# Mutating a nanobody against pyridoxamine 5'-phosphate oxidase

The nanobody covered a patch of pyridoxamine 5'-phosphate oxidase made of an N-terminal helix, neighbouring strands and nearby loops. All structures and binding outcomes here were computed, and none was checked by experiment.

Target sequence: MASDDAWRFLEHTRFGRLALSVANEPDIFPINYLAHDGKLLIRTNPGTKLAELTINDTVAFEIDGLAENEAWSVVLKGTARVLESQTEIDAASELPLAPWLKTLKYTFVEITPSSVRGIRFELGTEPERF

Starting nanobody: EVQLVESGGGLVQAGGSLRLSCAASGFTFSSFPMYWYRQAPGKQRVVVASIAISGDTIYSNSVKGRFTISRDNAKNTVYLQMNSLKPEDTAVYYCARQTLPGGIIGFHWGQGTQVTVSS

Folding the sequences together gives this model.
């Protein structure tokens, strides 16, 4: 799967799994996201491990899906940062992310990709051994 | 409340055509990718086609070239044009939107519309 095709799958999905590590302790978050302007944007609650990332923390992100005779998977690797400038926060707030509850405060995390890889394979035949 | 209501299913001979519609309400329709899934008897519900906010479309290999997904944001409606229908296309067809926010990753589903393709 070409990287341009892998990016198209990211644009068709709003949920994925984000993997990160803080102090050598791995974690995985199911998250809502928006693929926008070649980056992923995530809105999260303050105080989560994700909201407390240091600048340019390395992450991996994965989405997958099933069709009748095929499966696909996309893995993105990149660097996460918490948006801190009011200009960036205001711009992020206008994007079509999940509806806000006006009584809740949110943190925006931006993921800048360093690689995007996808696979697409046919189903319906038992894989050889295992 | 998110509501998705499918229509346009029915019985059709192989080689025929049907157009499915899904009327959406309870959310900002233009801000979400939309999906058509189908579920054949005894099988898992699987994606058939999707349409991004930009209008970009992706199809499963089994329907590519025969089915066309489209959307009309002014009418809050997503469509599935199904041509060259085969008996293997017999299924309940569902319109879907991914859930937001929090909790379990999943979909809001419509009630489904039956498509039956006779040989």
């Amino acid at each position: 799967m070409a990287s341009d095709d892998a990016w198209r799958f990211l644009e068709h999905t709003r949920f994925g799994r984000l993997a990160l590590s803080v102090a050598n302790e791995p974690d995985i978050f199911p998250i809502n996201y928006l693929a926008h302007d070649g980056k992923l944007l995530i809105r999260t609650n303050p105080g989560t491990k994700l909201a407390e990332l240091t600048i340019n923390d390395t992450v991996a992100f994965e989405i997958d899906g099933l069709a009748e005779n095929e499966a696909w998977s996309v893995v993105l690797k990149g660097t996460a940062r918490v948006l801190e400038s009011q200009t960036e926060i205001d711009a992020a707030s206008e994007l079509p992310l999940a509806p806000w509850l006006k009584t809740l405060k949110y943190t925006f995390v931006e993921i800048t990709p360093s690689s995007v890889r996808g696979i697409r394979f046919e189903l319906g035949t038992e894989p050889e051994r295992f | 409340e998110v509501q998705l209501v499918e229509s346009g299913g029915g019985l059709v001979q192989a080689g025929g055509s049907l157009r499915l519609s899904c009327a959406a309400s309870g959310f900002t329709f233009s801000s979400f990718p939309m999906y058509w899934y189908r579920q054949a008897p005894g099988k898992q519900r699987v994606v058939v086609a999707s349409i991004a906010i930009s209008g970009d479309t992706i199809y499963s290999n089994s329907v590519k070239g025969r089915f066309t997904i489209s959307r009309d944001n002014a009418k809050n409606t997503v469509y599935l044009q199904m041509n060259s229908l085969k008996p293997e296309d017999t299924a309940v067809y569902y319109c879907a939107r991914q859930t937001l926010p929090g909790g379990i990753i999943g979909f809001h589903w419509g009630q489904g519309t039956q498509v039956t393709v006779s040989s």

Residues are numbered sequentially along each chain, not by an antibody scheme. Each step mutated the best nanobody so far, called the parent sequence.

## 1. Y35R + A52L

The binder's Tyr35, in CDR1, hydrogen-bonded to the backbone of target His12, and Ala52, in CDR2, rested against the same histidine. The variant's predicted affinity came out far behind that of the parent sequence. No reliable binding arrangement emerged. Losing the tyrosine or crowding His12 with leucine could each have been responsible.

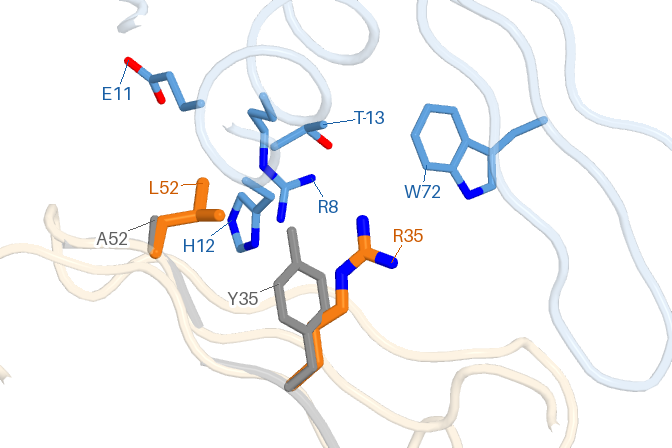
Y35R + A52L overlaid on the parent's pose near target Arg8, Glu11, His12 and Thr13, with old side chains gray, new ones orange and target residues blue. Throughout, dashed lines are the polar contacts of just the one model drawn; the discussion ignores those that don't recur across predictions.

## 2. T99S

Thr99, in CDR3, only grazed target Phe15 and Asn32. Put simply, T99S was predicted to make the binder stick far more tightly, and it was kept. Ser99 still just brushed Phe15, but binder Pro33, Leu100 and Ile105 gained contacts with target Thr13, Pro30 and Gly16, respectively. Removing a methyl group may have let the loop settle closer.

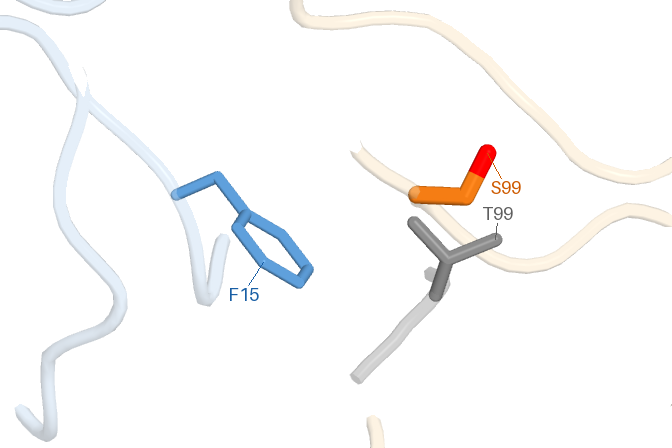
T99S beside target Phe15.

## 3. P33W + D56N

Pro33, in CDR1, lay against target His12, Thr13 and Arg14. Asp56, in CDR2, formed a salt bridge with target Arg8 and hydrogen bonds with His12. With both mutations, modelled binding came out far weaker than for the parent sequence. The variant could not be placed with confidence, perhaps because tryptophan was too bulky or because asparagine lacked the charge to pair with Arg8.

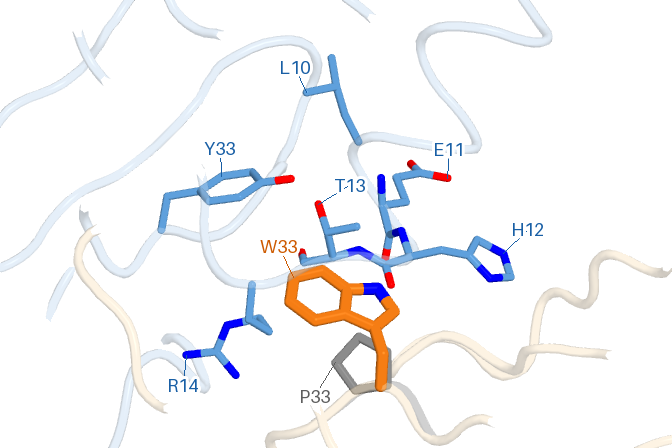
P33W overlaid on the parent's pose near target His12, Thr13 and Arg14.

## 4. G103Y

Gly103, in CDR3, made marginal contact with target Pro30. Set against the parent sequence, G103Y fell behind in computed affinity. Tyrosine engaged Pro30 no better, so the contacts left the loss unexplained, though the loop may have relied on glycine's flexibility.

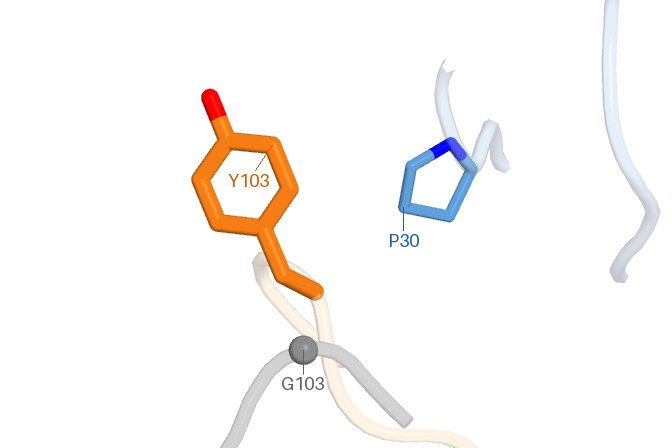
G103Y beside target Pro30.

## 5. I51R + I58F

In CDR2, Ile51 scarcely reached target His12, while Ile58 sat against target Arg8, Phe9 and His12. The pair was predicted to make the binder hold far less tightly. No convincing complex formed. Arginine may have disturbed a position that usually faces the nanobody's core, or the rigid phenyl ring may have crowded the target helix.

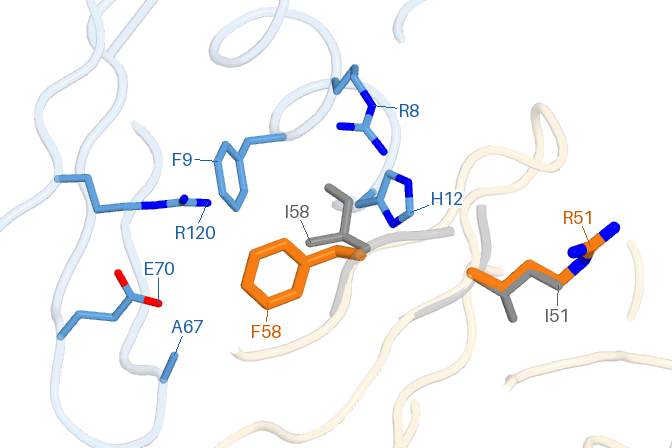
I51R + I58F overlaid on the parent's pose near target Arg8, Phe9 and His12.

## 6. I58L + S99T

Binder Ile58 contacted target Arg8, Phe9 and His12, and binder Ser99, here returned to threonine, skimmed target Phe15. With these mutations, predicted binding was weaker than for the parent sequence. Leu58 kept the same partners, but CDR3 contacts shifted: Gln98 lost target Thr13 and a hydrogen bond to the Phe15 backbone, Leu100 lost target Pro30, and Pro101 gained target Phe15 and Asn32. Given step 2, the restored threonine was the likelier cause.

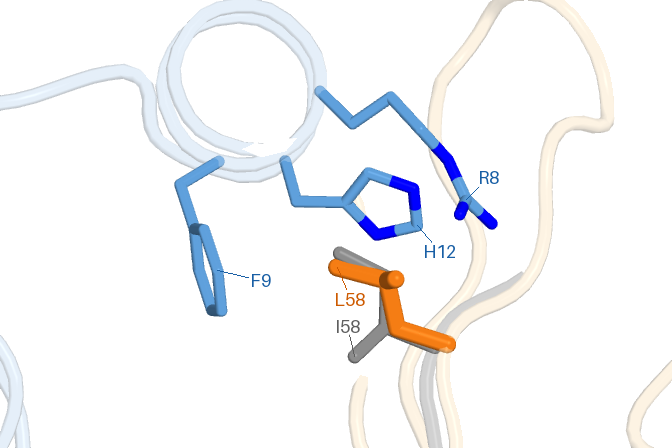
I58L beside target Arg8, Phe9 and His12.

## 7. D56E

Binder Asp56 paired with target Arg8 and hydrogen-bonded to His12. The expected affinity of D56E trailed the parent sequence by a wide margin, and its placement was uncertain. Glutamate kept the charge but added a methylene group, suggesting that side-chain length mattered here.

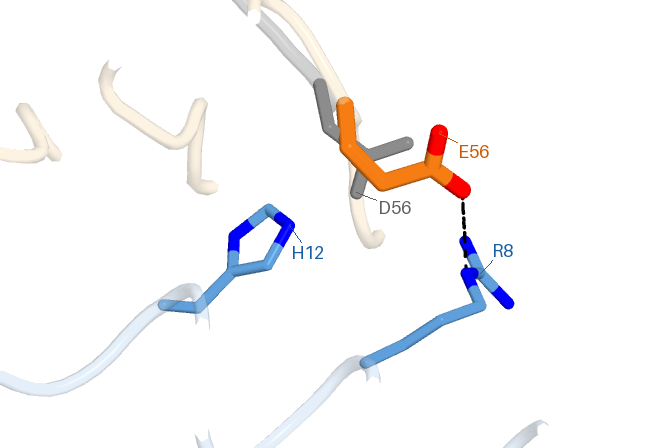
D56E beside target Arg8 and His12.

## 8. I58M

Binder Ile58 leaned on the target helix at Arg8, Phe9 and His12. I58M made the modelled binder stick more tightly and was carried forward. Met58 retained Phe9 and His12, while contacts with target Arg8, Ala67 and the Phe15 backbone thinned across the interface. That did not explain the gain, but a flexible, unbranched chain may have fitted the helix with less strain.

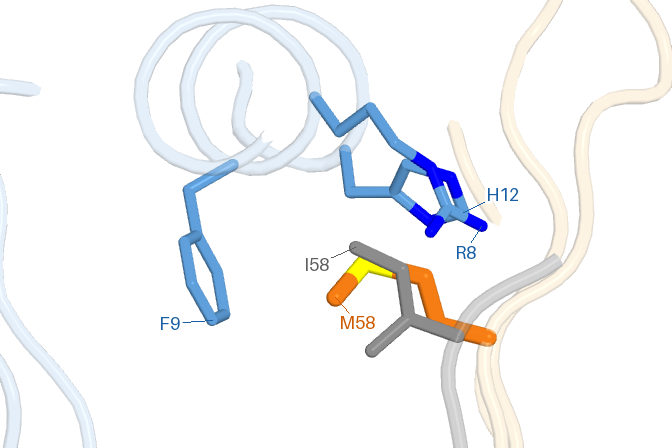
I58M beside target Arg8, Phe9 and His12.

## 9. S31V

Ser31, in CDR1, hydrogen-bonded through its backbone to target Arg14 and touched target Pro96. With S31V, computed binding came out weaker than for the parent sequence. Valine preserved both interactions, leaving the cause unclear. A small polar group may have suited the neighbouring arginine better.

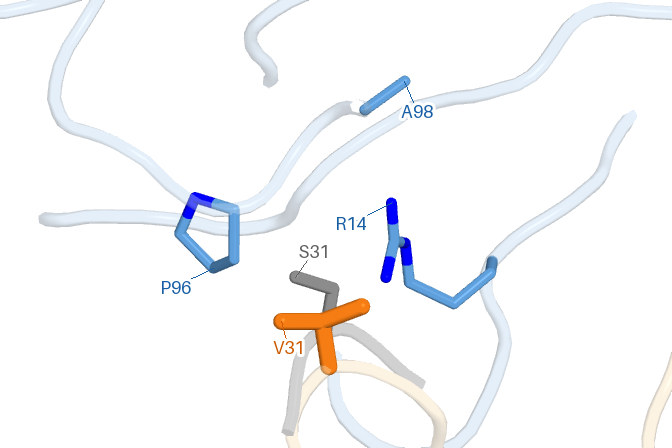
S31V beside target Arg14, Pro96 and Ala98.

## 10. P33A + I105L

Binder Pro33 met target His12, Thr13 and Arg14, while Ile105, in CDR3, covered target Phe15, Gly16, Arg17 and Pro30. Predicted affinity came out far behind that of the parent sequence, with no dependable pose. Alanine may have removed useful shape and rigidity, although leucine's different branching could also have contributed.

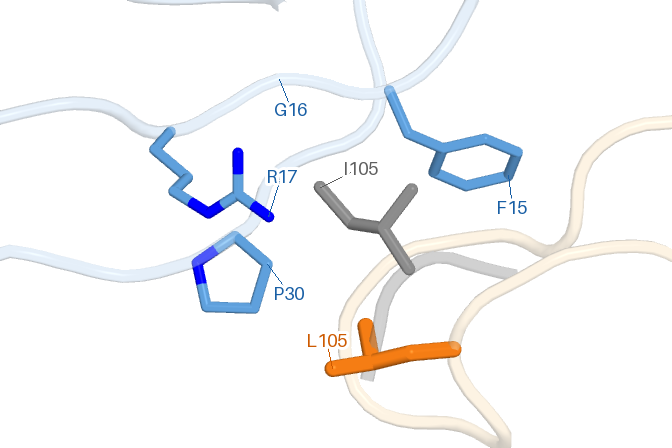
I105L overlaid on the parent's pose near target Phe15, Gly16, Arg17 and Pro30.

## 11. P101E + I105M

In CDR3, Pro101 had no consistent partner, and Ile105 lay across target Phe15, Gly16, Arg17 and Pro30. Together, the mutations were predicted to tighten binding, and both entered the parent sequence. Glu101 found no steady contact, Met105 covered the same patch, and binder Leu100 gained target Ile31. Methionine may have adapted better to the strand surface, or losing proline may have relaxed the loop, but neither mutation was tried alone.

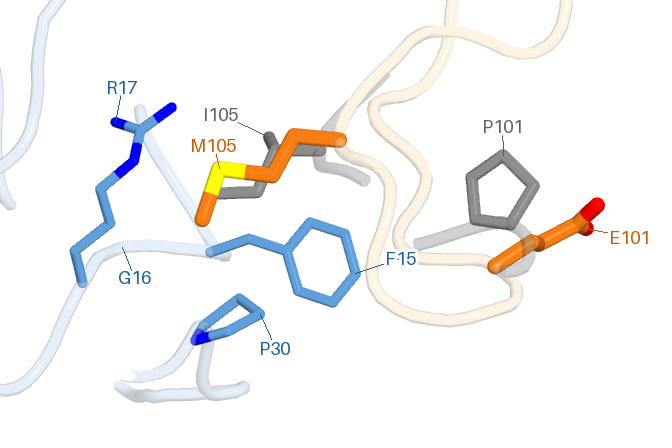
P101E + I105M with target Phe15, Gly16, Arg17 and Pro30.

## 12. Q98V + M105A

Gln98, in CDR3, touched target Thr13 and Phe15 and hydrogen-bonded to the Arg14 backbone. Binder Met105 spanned target Phe15 to Arg17 and Pro30. With both shortened, expected binding was far weaker than for the parent sequence. No trustworthy pose remained, plausibly because valine's side chain could not hydrogen-bond and alanine covered little surface.

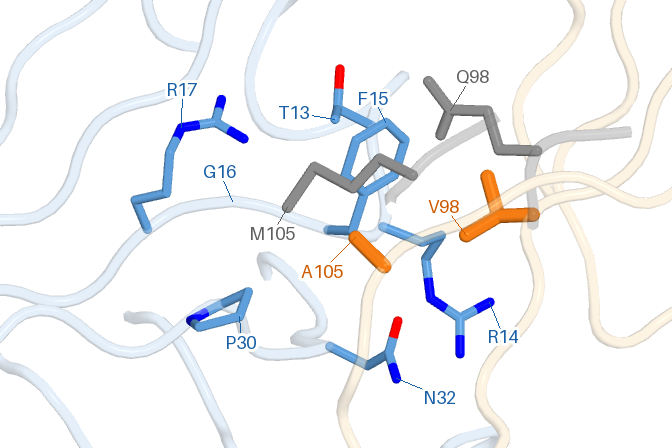
Q98V + M105A near target Thr13 to Arg17 and Pro30.

## 13. P33N + M105P

Binder Pro33 rested on target His12 and Arg14, and binder Met105 on the strands around target Phe15. This variant's computed affinity came out behind that of the parent sequence. Asn33 instead hydrogen-bonded to the backbone of target Glu11, and Pro105 kept only Phe15. Binder Leu100 gained contacts, while binder Phe32 lost target Phe15 and Ala98. The lost packing probably outweighed the new interactions.

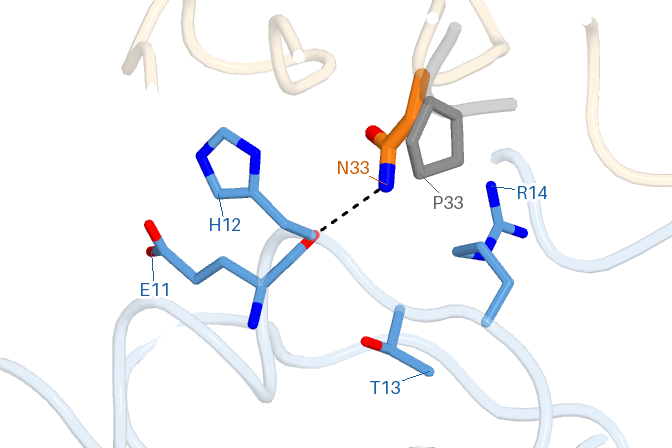
P33N beside target Glu11, His12, Thr13 and Arg14.

## 14. F32Y

Phe32, in CDR1, nestled against target Phe15 and Ala98. Put simply, F32Y was predicted to leave the binder sticking about as before, and the parent sequence stayed. Tyr32 kept Phe15 but not Ala98, suggesting that the ring did the useful work.

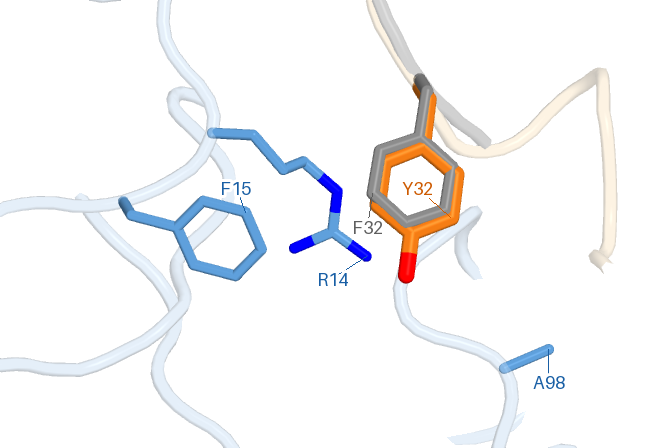
F32Y beside target Arg14, Phe15 and Ala98.

## 15. S50Y

Ser50, in CDR2, hydrogen-bonded to target His12. With S50Y, modelled binding came out far weaker than for the parent sequence. The complex was poorly defined, probably because a large ring could not fit where serine had met the histidine.

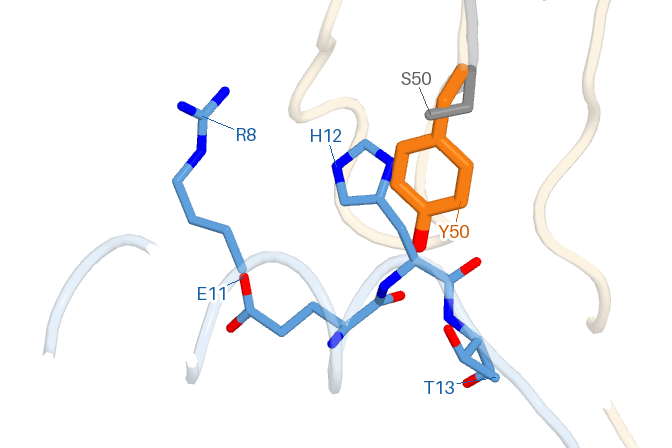
S50Y overlaid on the parent's pose near target Arg8, Glu11, His12 and Thr13.

## 16. P33K

Binder Pro33 pressed against target His12 and Arg14. The predicted affinity of P33K fell far behind that of the parent sequence, and no clear binding mode appeared. A long, positive chain likely suited neither the space nor the nearby arginine.

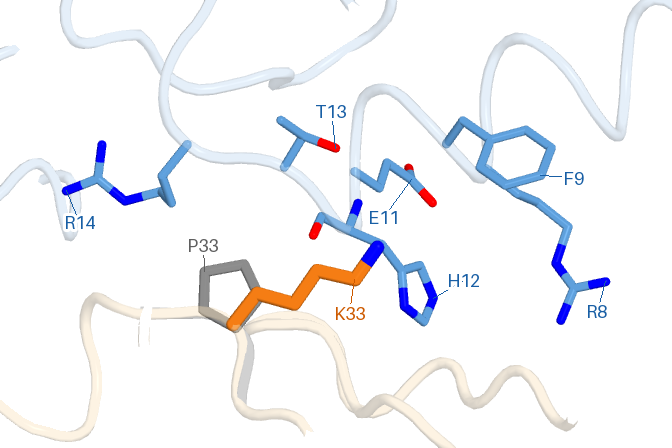
P33K overlaid on the parent's pose near target Glu11, His12, Thr13 and Arg14.

## The resulting design

The best design carried T99S + I58M + P101E + I105M. It had a confidently modelled interface and was predicted to bind far better than the starting nanobody.

Final sequence: EVQLVESGGGLVQAGGSLRLSCAASGFTFSSFPMYWYRQAPGKQRVVVASIAISGDTMYSNSVKGRFTISRDNAKNTVYLQMNSLKPEDTAVYYCARQSLEGGIMGFHWGQGTQVTVSS

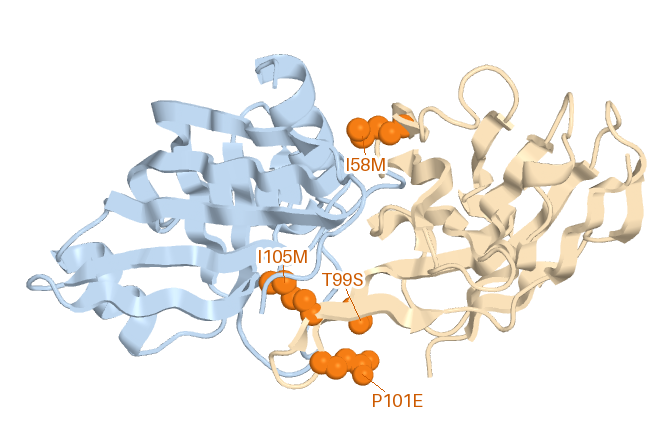
The whole final complex, with the target pale blue, the binder pale orange and side chains that differ from the start as orange spheres.

## What this target wants

The predictions favored a close fit around target His12, supplied by binder Pro33, Tyr35, Ser50, Ala52 and Asp56. Every variant altering this group lost ground, though only positions 33, 50 and 56 were mutated alone. These pointed to a compact proline, a small hydrogen-bonding residue and a short acid facing target Arg8. Methionine was preferred at binder position 58, and in the final model it reached Arg8 as well as Phe9 and His12.

Around target Phe15 and Pro30, the favored binder had an aromatic ring at 32, a hydrogen-bonding Gln98, a small Ser99 and hydrophobic Leu100 and Met105, the last introduced together with Glu101. Framework Arg38 added a salt bridge to target Glu68.

The predictions argued against adding bulk at binder positions 33 and 50, lengthening Asp56, trimming 98 and 105 together, or placing valine at 31 or tyrosine at 103. They mostly favored modest changes in shape and flexibility that left the hydrogen bonds to His12 intact.